The binder covers a surface of helices, a short strand and neighbouring loops near the C-terminal end of its target, a response regulator from Larkinella soli. It is a 65-residue minibinder that lays one of its own strands alongside the target's strand and rests its second helix nearby. All structures and effects here are predictions from a structural model, plausible but untested by experiment.

Target sequence: MISSFELKNGQTGCRMLVIEDIPDQWWLIRKTISAYLPGIEPVWTSSLPTTKAYLEECADRSRFPHLILLDLYLPDREAGLAILQRIRQGSASRPIPILVLSHSDRMEDITESYALGANAYIVKPLDPLEWMPHFQTLAAYWLQSASLPGVDPDPGR

Starting binder: MRERVERLMRELLERADPEFVYELSLVERDDGSVLMVRLVAANGTPIYMTVEMLERLVEVLRRQS

The predicted pose of the binder on its target:
């Protein structure tokens, strides 16, 4: 049980990039963040081109998200894996932790996401009430962990 | 390395909310090395994570105690 998310001292907000092609899923994720993770500012992209444009804007402003939530099927797995690869190819975006959310329990999807640099993979059931608490828990822990001294956020760097 | 991952898994089970972490297991490559860690929540939701993420979760929980 997590009663509330606490931001690190002095931090005014953590940004989470949510990559999701279905607007109803985005709305649900945003509502959950607003209710249960109030220190997080979610930003939405819905496709490979819009994600690339967002990351270019981040580079121009030297201001990147602290966490990425990626729905693997956008609408197909090839698009999701391409986004994963694109994020890991950028030097500034490479260390950002990526949590994959997918209805797929196929080991091929899990293994290939890991090989391309995903840090976690949540196999989401159809009912959002069943997976949203786990997303909340992992996001909260990961954001706290990213602030810890001596902890490398990307072991592949 | 396998022993270190298993110790981290036991510590996660001890410190984490049992609703979040109900069962942990290793996912191994063919040569027996650790590929990733599989976590099952009490509601049956599977979560796969890297060893590095396991380390981070345990470290956060240590600081909360």
């Amino acid at each position: 049980m997590i009663s509330s998310f606490e931001l690190k001292n002095g931090q005014t907000g953590c940004r989470m990039l949510v990559i999701e092609d279905i607007p109803d899923q985005w709305w649900l994720i945003r509502k959950t963040i607003s209710a249960y993770l109030p220190g997080i500012e979610p930003v939405w992209t819905s496709s490979l081109p819009t994600t690339k444009a967002y990351l270019e804007e981040c580079a121009d402003r030297s201001r990147f998200p602290h966490l990425i939530l990626l729905d693997l099927y956008l609408p197909d797995r090839e698009a999701g894996l391409a986004i994963l690869q694109r994020i890991r190819q950028g030097s500034a975006s490479r260390p950002i932790p990526i949590l994959v959310l997918s209805h797929s329990d196929r080991m091929e999807d899990i293994t290939e996401s890991y090989a391309l640099g995903a840090n976690a993979y949540i196999v989401k059931p159809l009912d959002p009430l069943e997976w949203m608490p786990h997303f909340q828990t992992l996001a909260a822990y990961w954001l706290q962990s990213a602030s810890l001294p001596g902890v490398d956020p990307d072991p592949g760097r | 390395m396998r022993e270190r991952v298993e110790r981290l898994m036991r510590e996660l089970l001890e410190r984490a909310d049992p609703e979040f972490v109900y069962e942990l297991s290793l996912v191994e490559r063919d040569d027996g090395s650790v590929l990733m860690v599989r976590l099952v929540a009490a509601n049956g939701t599977p979560i796969y994570m890297t060893v590095e993420m396991l380390e981070r979760l345990v470290e956060v929980l240590r600081r909360q105690s």

Each design makes one or more replacements in the binder and is compared with the reference, the best design so far.

What does L35M do in the binder's second strand? Predicted affinity rises, and this design becomes the reference. The leucine lies against the target's Y114 and makes a backbone hydrogen bond to it, whereas the methionine settles against the target's T111. Its longer, more flexible side chain may fit this helix face better.

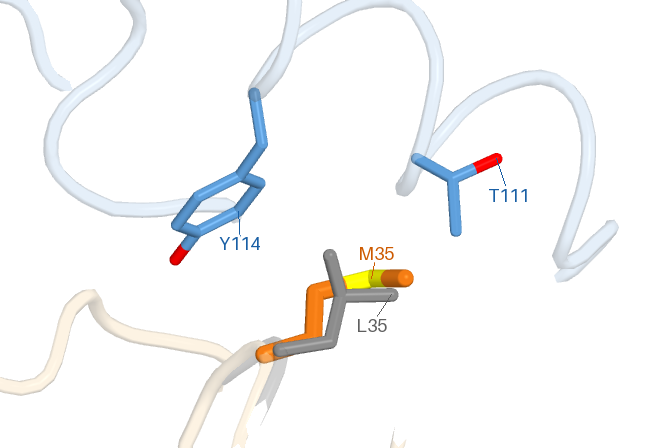
L35M beside the target's T111 and Y114, with the old side chain in gray, the new one in orange and target residues in blue. Here and below, any dashes link polar atoms that lie close in one sampled model; some don't hold up in repeat predictions, and the text doesn't count them.

How do E19D, M49H and R63P fare together? They are predicted to diminish binding and are dropped. In the third strand, histidine 49 meets the target's A120 but lacks the methionine's backbone hydrogen bond to Y114. Loop position 19 only grazes the target's H134 either way, and position 63 has no lasting contact. The lost bond could be responsible, as could a proline disturbing the end of the binder's second helix.

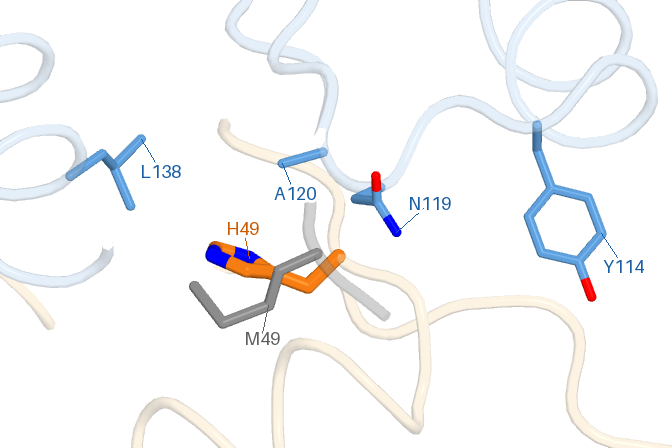
M49H with the target's Y114, N119, A120 and L138.

What comes of introducing histidines through N43H and R56H? Predicted affinity holds about level, so the reference stays. Loop residue 43 trades a hydrogen bond to the target's E130 backbone and contact with H134 for packing against E130. In the second helix, residue 56 goes from brushing the target's S145 to touching W142 and P149. Gains and losses may cancel.

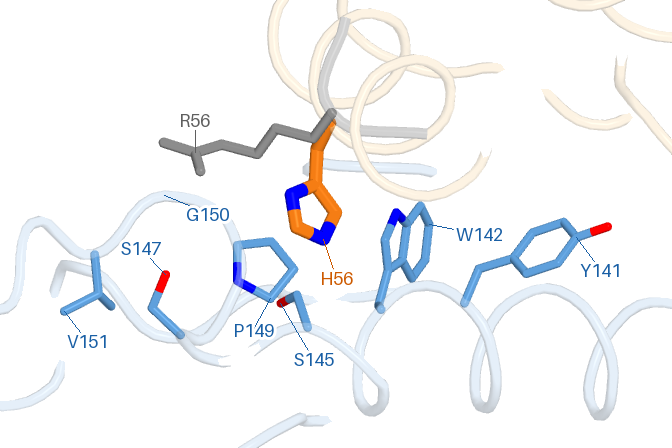
R56H near the target's W142, S145 and P149.

What happens with Y48R and M53I? Predicted affinity falls sharply, and the pair is discarded. The binder's Y48 normally covers the target's M107, I110 and Y114 while its backbone pairs with Y121, and M53 lies against the target's N119 and W142. The new design cannot be placed reliably, so its contacts are unknown. A charged arginine would plausibly suit that largely nonpolar patch poorly, though the branched isoleucine may also contribute.

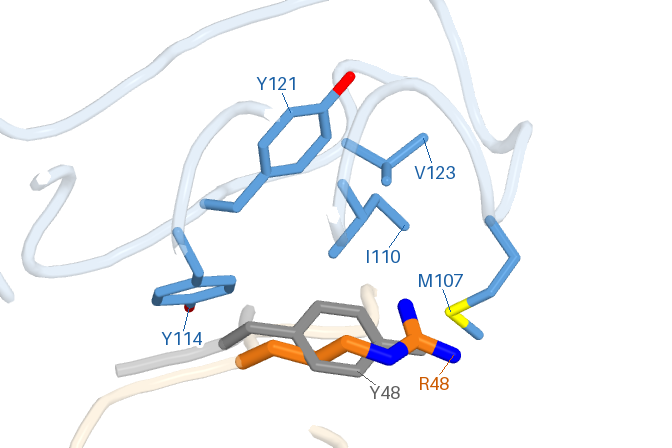
Y48R with the target's M107, I110, Y114 and Y121.

What is the effect of A41G with M53F? The pair is predicted to boost binding and is carried into the reference. From the second helix, phenylalanine 53 keeps the methionine's contact with the target's W142, leaves N119 and reaches L99, A120 and L138. Glycine 41, in the second strand, gives up most of the alanine's contact with the target's H134. An aromatic ring filling a hydrophobic hollow is the likelier explanation, although neither replacement is tested alone.

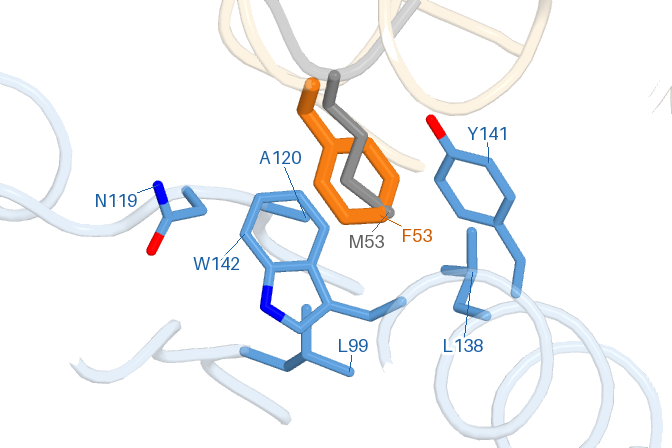
M53F among the target's L99, A120, L138 and W142.

How does M49Y affect the third strand's interface? Predicted affinity falls steeply, and methionine stays. The methionine only skims the target's N119 and A120 in this reference, while tyrosine presses against A120 and L138 and makes a backbone hydrogen bond to Y114. These added contacts do not explain the loss. Since histidine here also belongs to a poorer design, a rigid ring may crowd this position.

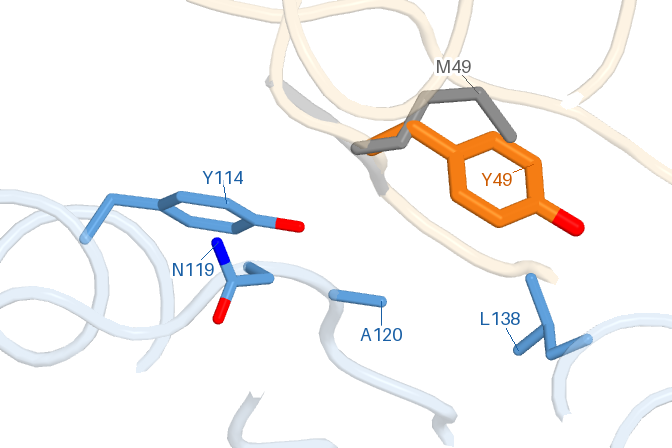
M49Y beside the target's Y114, N119, A120 and L138.

What follows from L12F and R15Y in the binder's first helix? These replacements are predicted to diminish binding and are not kept. Neither position holds a contact with the target before or after. Any effect is presumably indirect, perhaps through the way the helix sits against the rest of the binder.

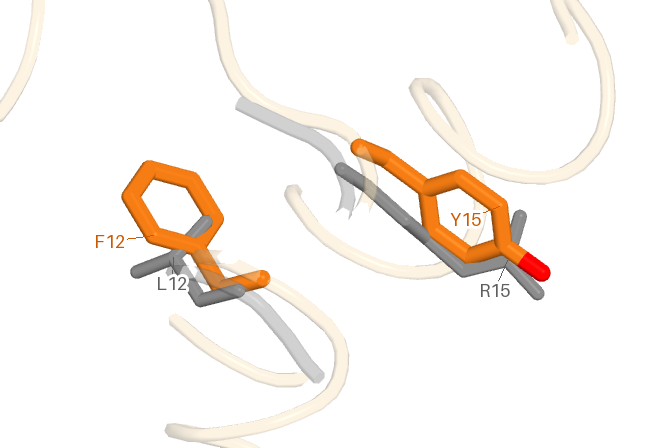
L12F and R15Y, with no target residue close enough to be drawn.

Do D17E and G41T make a difference? Predicted affinity is essentially unchanged, and the reference stands. Loop residue 17 merely shifts a glancing contact from the target's M1 to S3. Threonine 41 rests against the target's H134 and hydrogen-bonds to it, which glycine does not. The binder's F20 and I47 lose their contact with that histidine, however, possibly offsetting the gain.

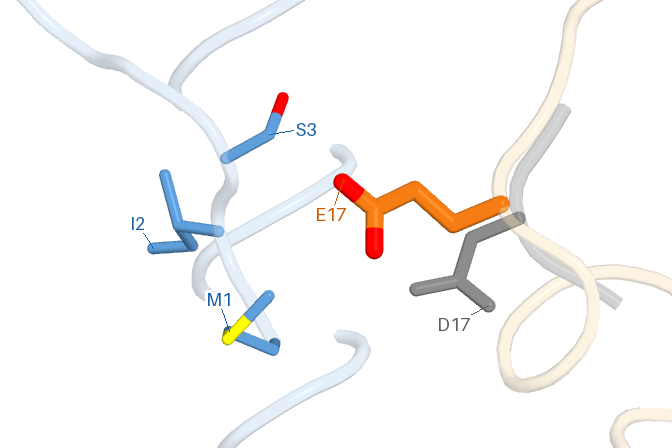
D17E near the target's M1, I2 and S3.

What about R63Y, near the end of the second helix? Predicted affinity stays much the same, so arginine is retained. Arginine lies along the target's L148, and tyrosine touches both L148 and P149. Extra coverage of this loop at the rim of the site seems to be worth little.

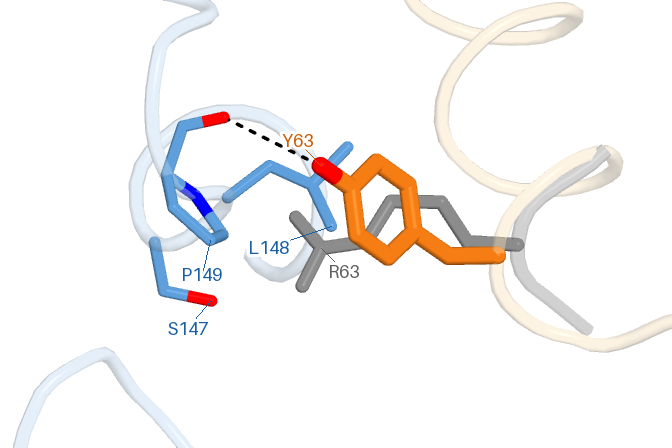
R63Y beside the target's S147, L148 and P149.

How does the binder respond to F20S? Predicted affinity falls, and the replacement is set aside. From its loop, the phenylalanine covers the target's H134, T137 and L138, while serine leaves them and only brushes M1. A small polar side chain probably cannot replace the broad nonpolar surface that the ring offers this helix.

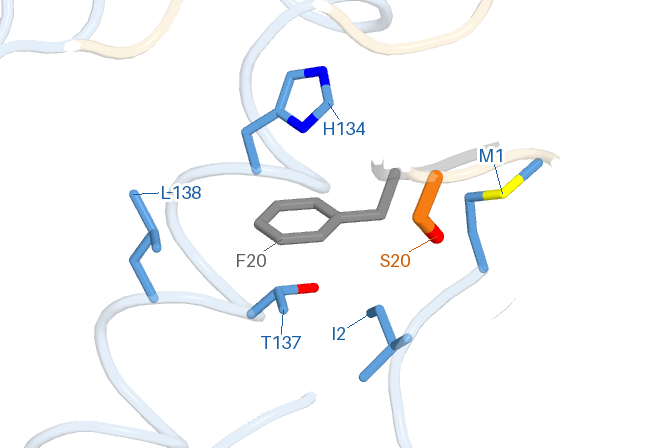
F20S with the target's M1, H134, T137 and L138.

What does A16V do, just after the first helix? It is predicted to diminish binding, so alanine remains. Neither side chain stays in touch with the target, and the contacts offer no explanation. The branched valine might alter the loop leading to the binder's F20.

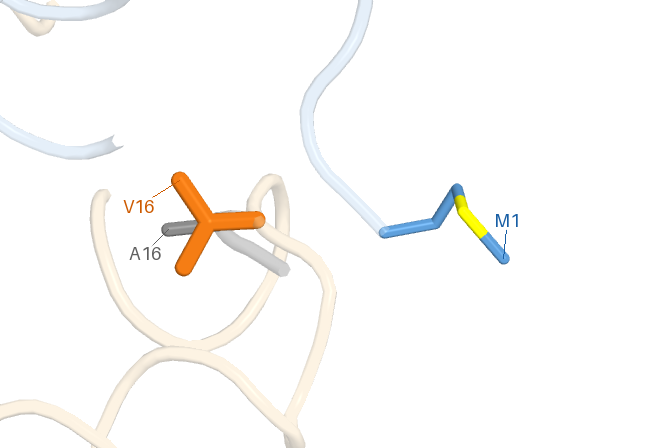
A16V with the target's M1.

Does shortening an acidic side chain through E59D matter? Predicted affinity hardly moves, and the reference is kept. Glutamate reaches from the second helix to the target's L148, whereas aspartate makes no lasting contact. That peripheral interaction appears dispensable.

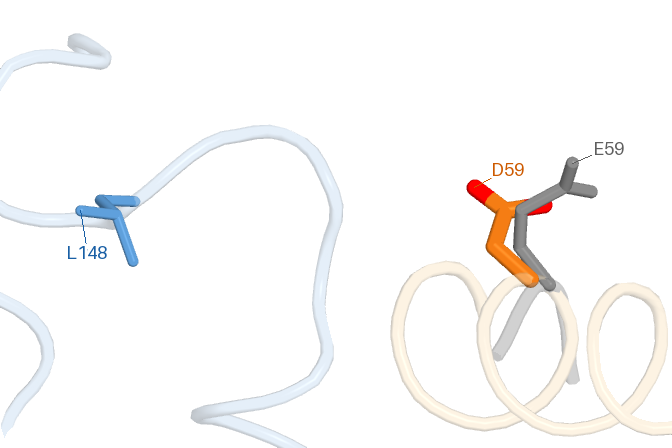
E59D near the target's L148.

What results from combining G41A, E59R and R63N? Predicted affinity is about the same, and none is adopted. Alanine 41 regains contact with the target's H134, arginine 59 only grazes L148 and V151, and asparagine 63 maintains contact with L148. Even a charge reversal seems tolerated at this rim. The return of alanine without evident cost also supports F53 as the source of the earlier gain.

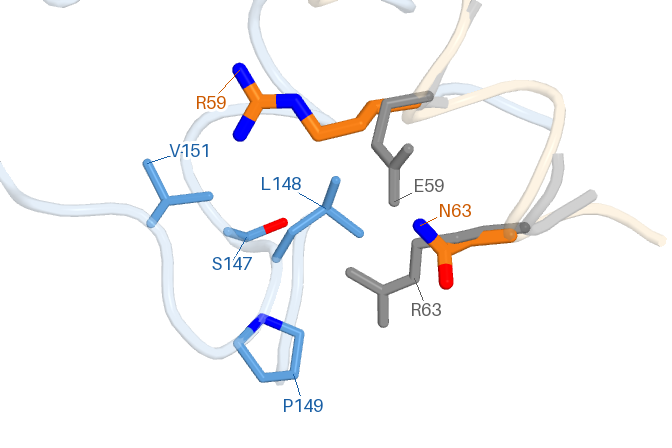
E59R and R63N beside the target's L148, P149 and V151.

How do V40I, G41T and T45V work out in the binder's strands? Predicted affinity rises, making this design the reference. Threonine 45 only skims the target around P125 and H134, while valine, similar in shape but nonpolar, nestles against both. Threonine 41 again touches and hydrogen-bonds to the target's H134, and position 40 remains out of contact. Because G41T brings no gain when paired with D17E, valine may be what helps, alone or with threonine, though an internal effect of I40 is also possible.

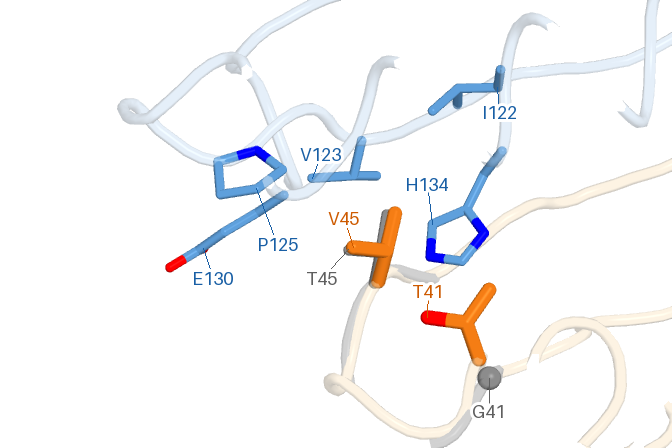
T45V and G41T with the target's V123, P125, E130 and H134.

What do E52D, R56A and V60I change along the second helix? Predicted affinity remains roughly level, and the reference holds. Aspartate 52 picks up a contact with the target's P155, while alanine 56 loses the arginine's contacts with S145 and V151. Isoleucine 60 keeps the target's S145 and exchanges Q144 for Y141. These shifts may balance, or each may matter little.

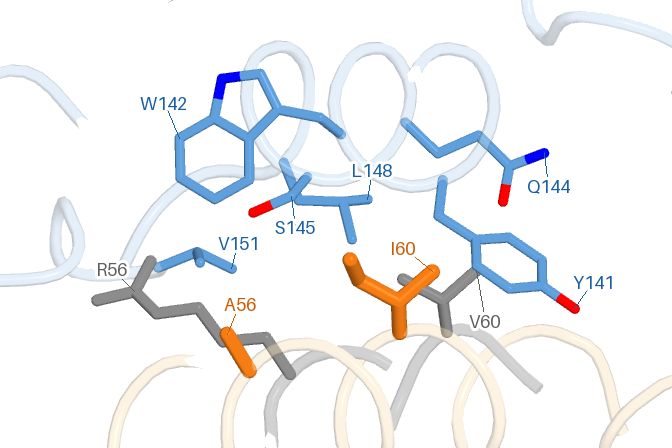
V60I and R56A near the target's Y141, Q144, S145 and V151.

What happens when M35R and T50E add charges to the interface? The pair is predicted to diminish binding greatly and is rejected. In this reference, methionine 35 touches the target's T111 and Y114 and makes a backbone hydrogen bond to Y114. Arginine keeps only T111, and the binder's R29 also loses its hydrogen bond to Y114. Loop glutamate 50 preserves the threonine's contacts with the target's Y114 and N119 and adds a hydrogen bond to N119. A loosened hold on Y114 or the cost of partly burying charge could explain the fall, but the replacements cannot be judged separately.

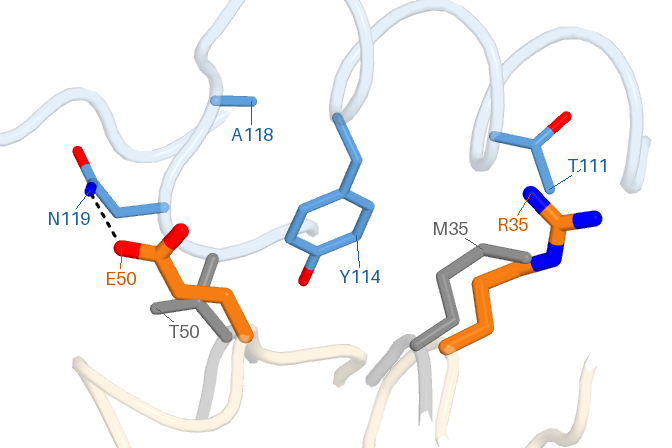
T50E and M35R with the target's T111, Y114 and N119.

The best design overall carries L35M, V40I, A41T, T45V and M53F relative to the start. Its predicted affinity is far higher, and its interface is modelled with confidence.

Final binder: MRERVERLMRELLERADPEFVYELSLVERDDGSVMMVRLITANGVPIYMTVEFLERLVEVLRRQS

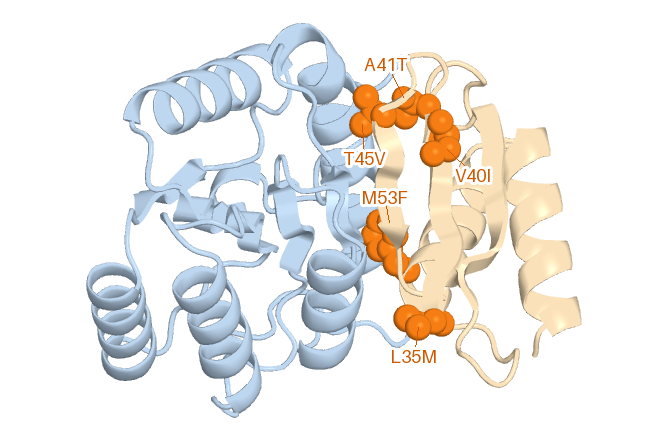
The whole final complex, with the target in pale blue, the binder in pale orange and side chains that differ from the start as orange spheres.

For this target, the predictions favor backbone pairing flanked by well-fitted nonpolar side chains. The binder's P46, Y48 and T50 form backbone hydrogen bonds with the target's V123, Y121 and N119. On one side, the binder's Y48, M35 and M36 cover the helix bearing M107, I110, T111 and Y114, where an aromatic at 48 and methionine at 35 appear well suited. On the other, the preferred designs place phenylalanine at binder position 53 against the target's L138 and W142, and keep F20 over H134, T137 and L138. Valine at 45 and a small hydrogen-bonding threonine at 41 complete the fit around the target's P125 and H134.

The predictions argue against a ring at binder position 49, a small polar residue at 20 and extra bulk at 16, even though 16 lies off the interface. With less certainty, since these replacements come in groups, they also disfavor new charges at 35, 48 and 50, aromatics at 12 and 15, and proline at 63. Binder positions 56, 59 and 63 otherwise accept varied side chains, so effort is better spent on the hydrophobic surfaces beside the paired strands than on the rim around the target's L148.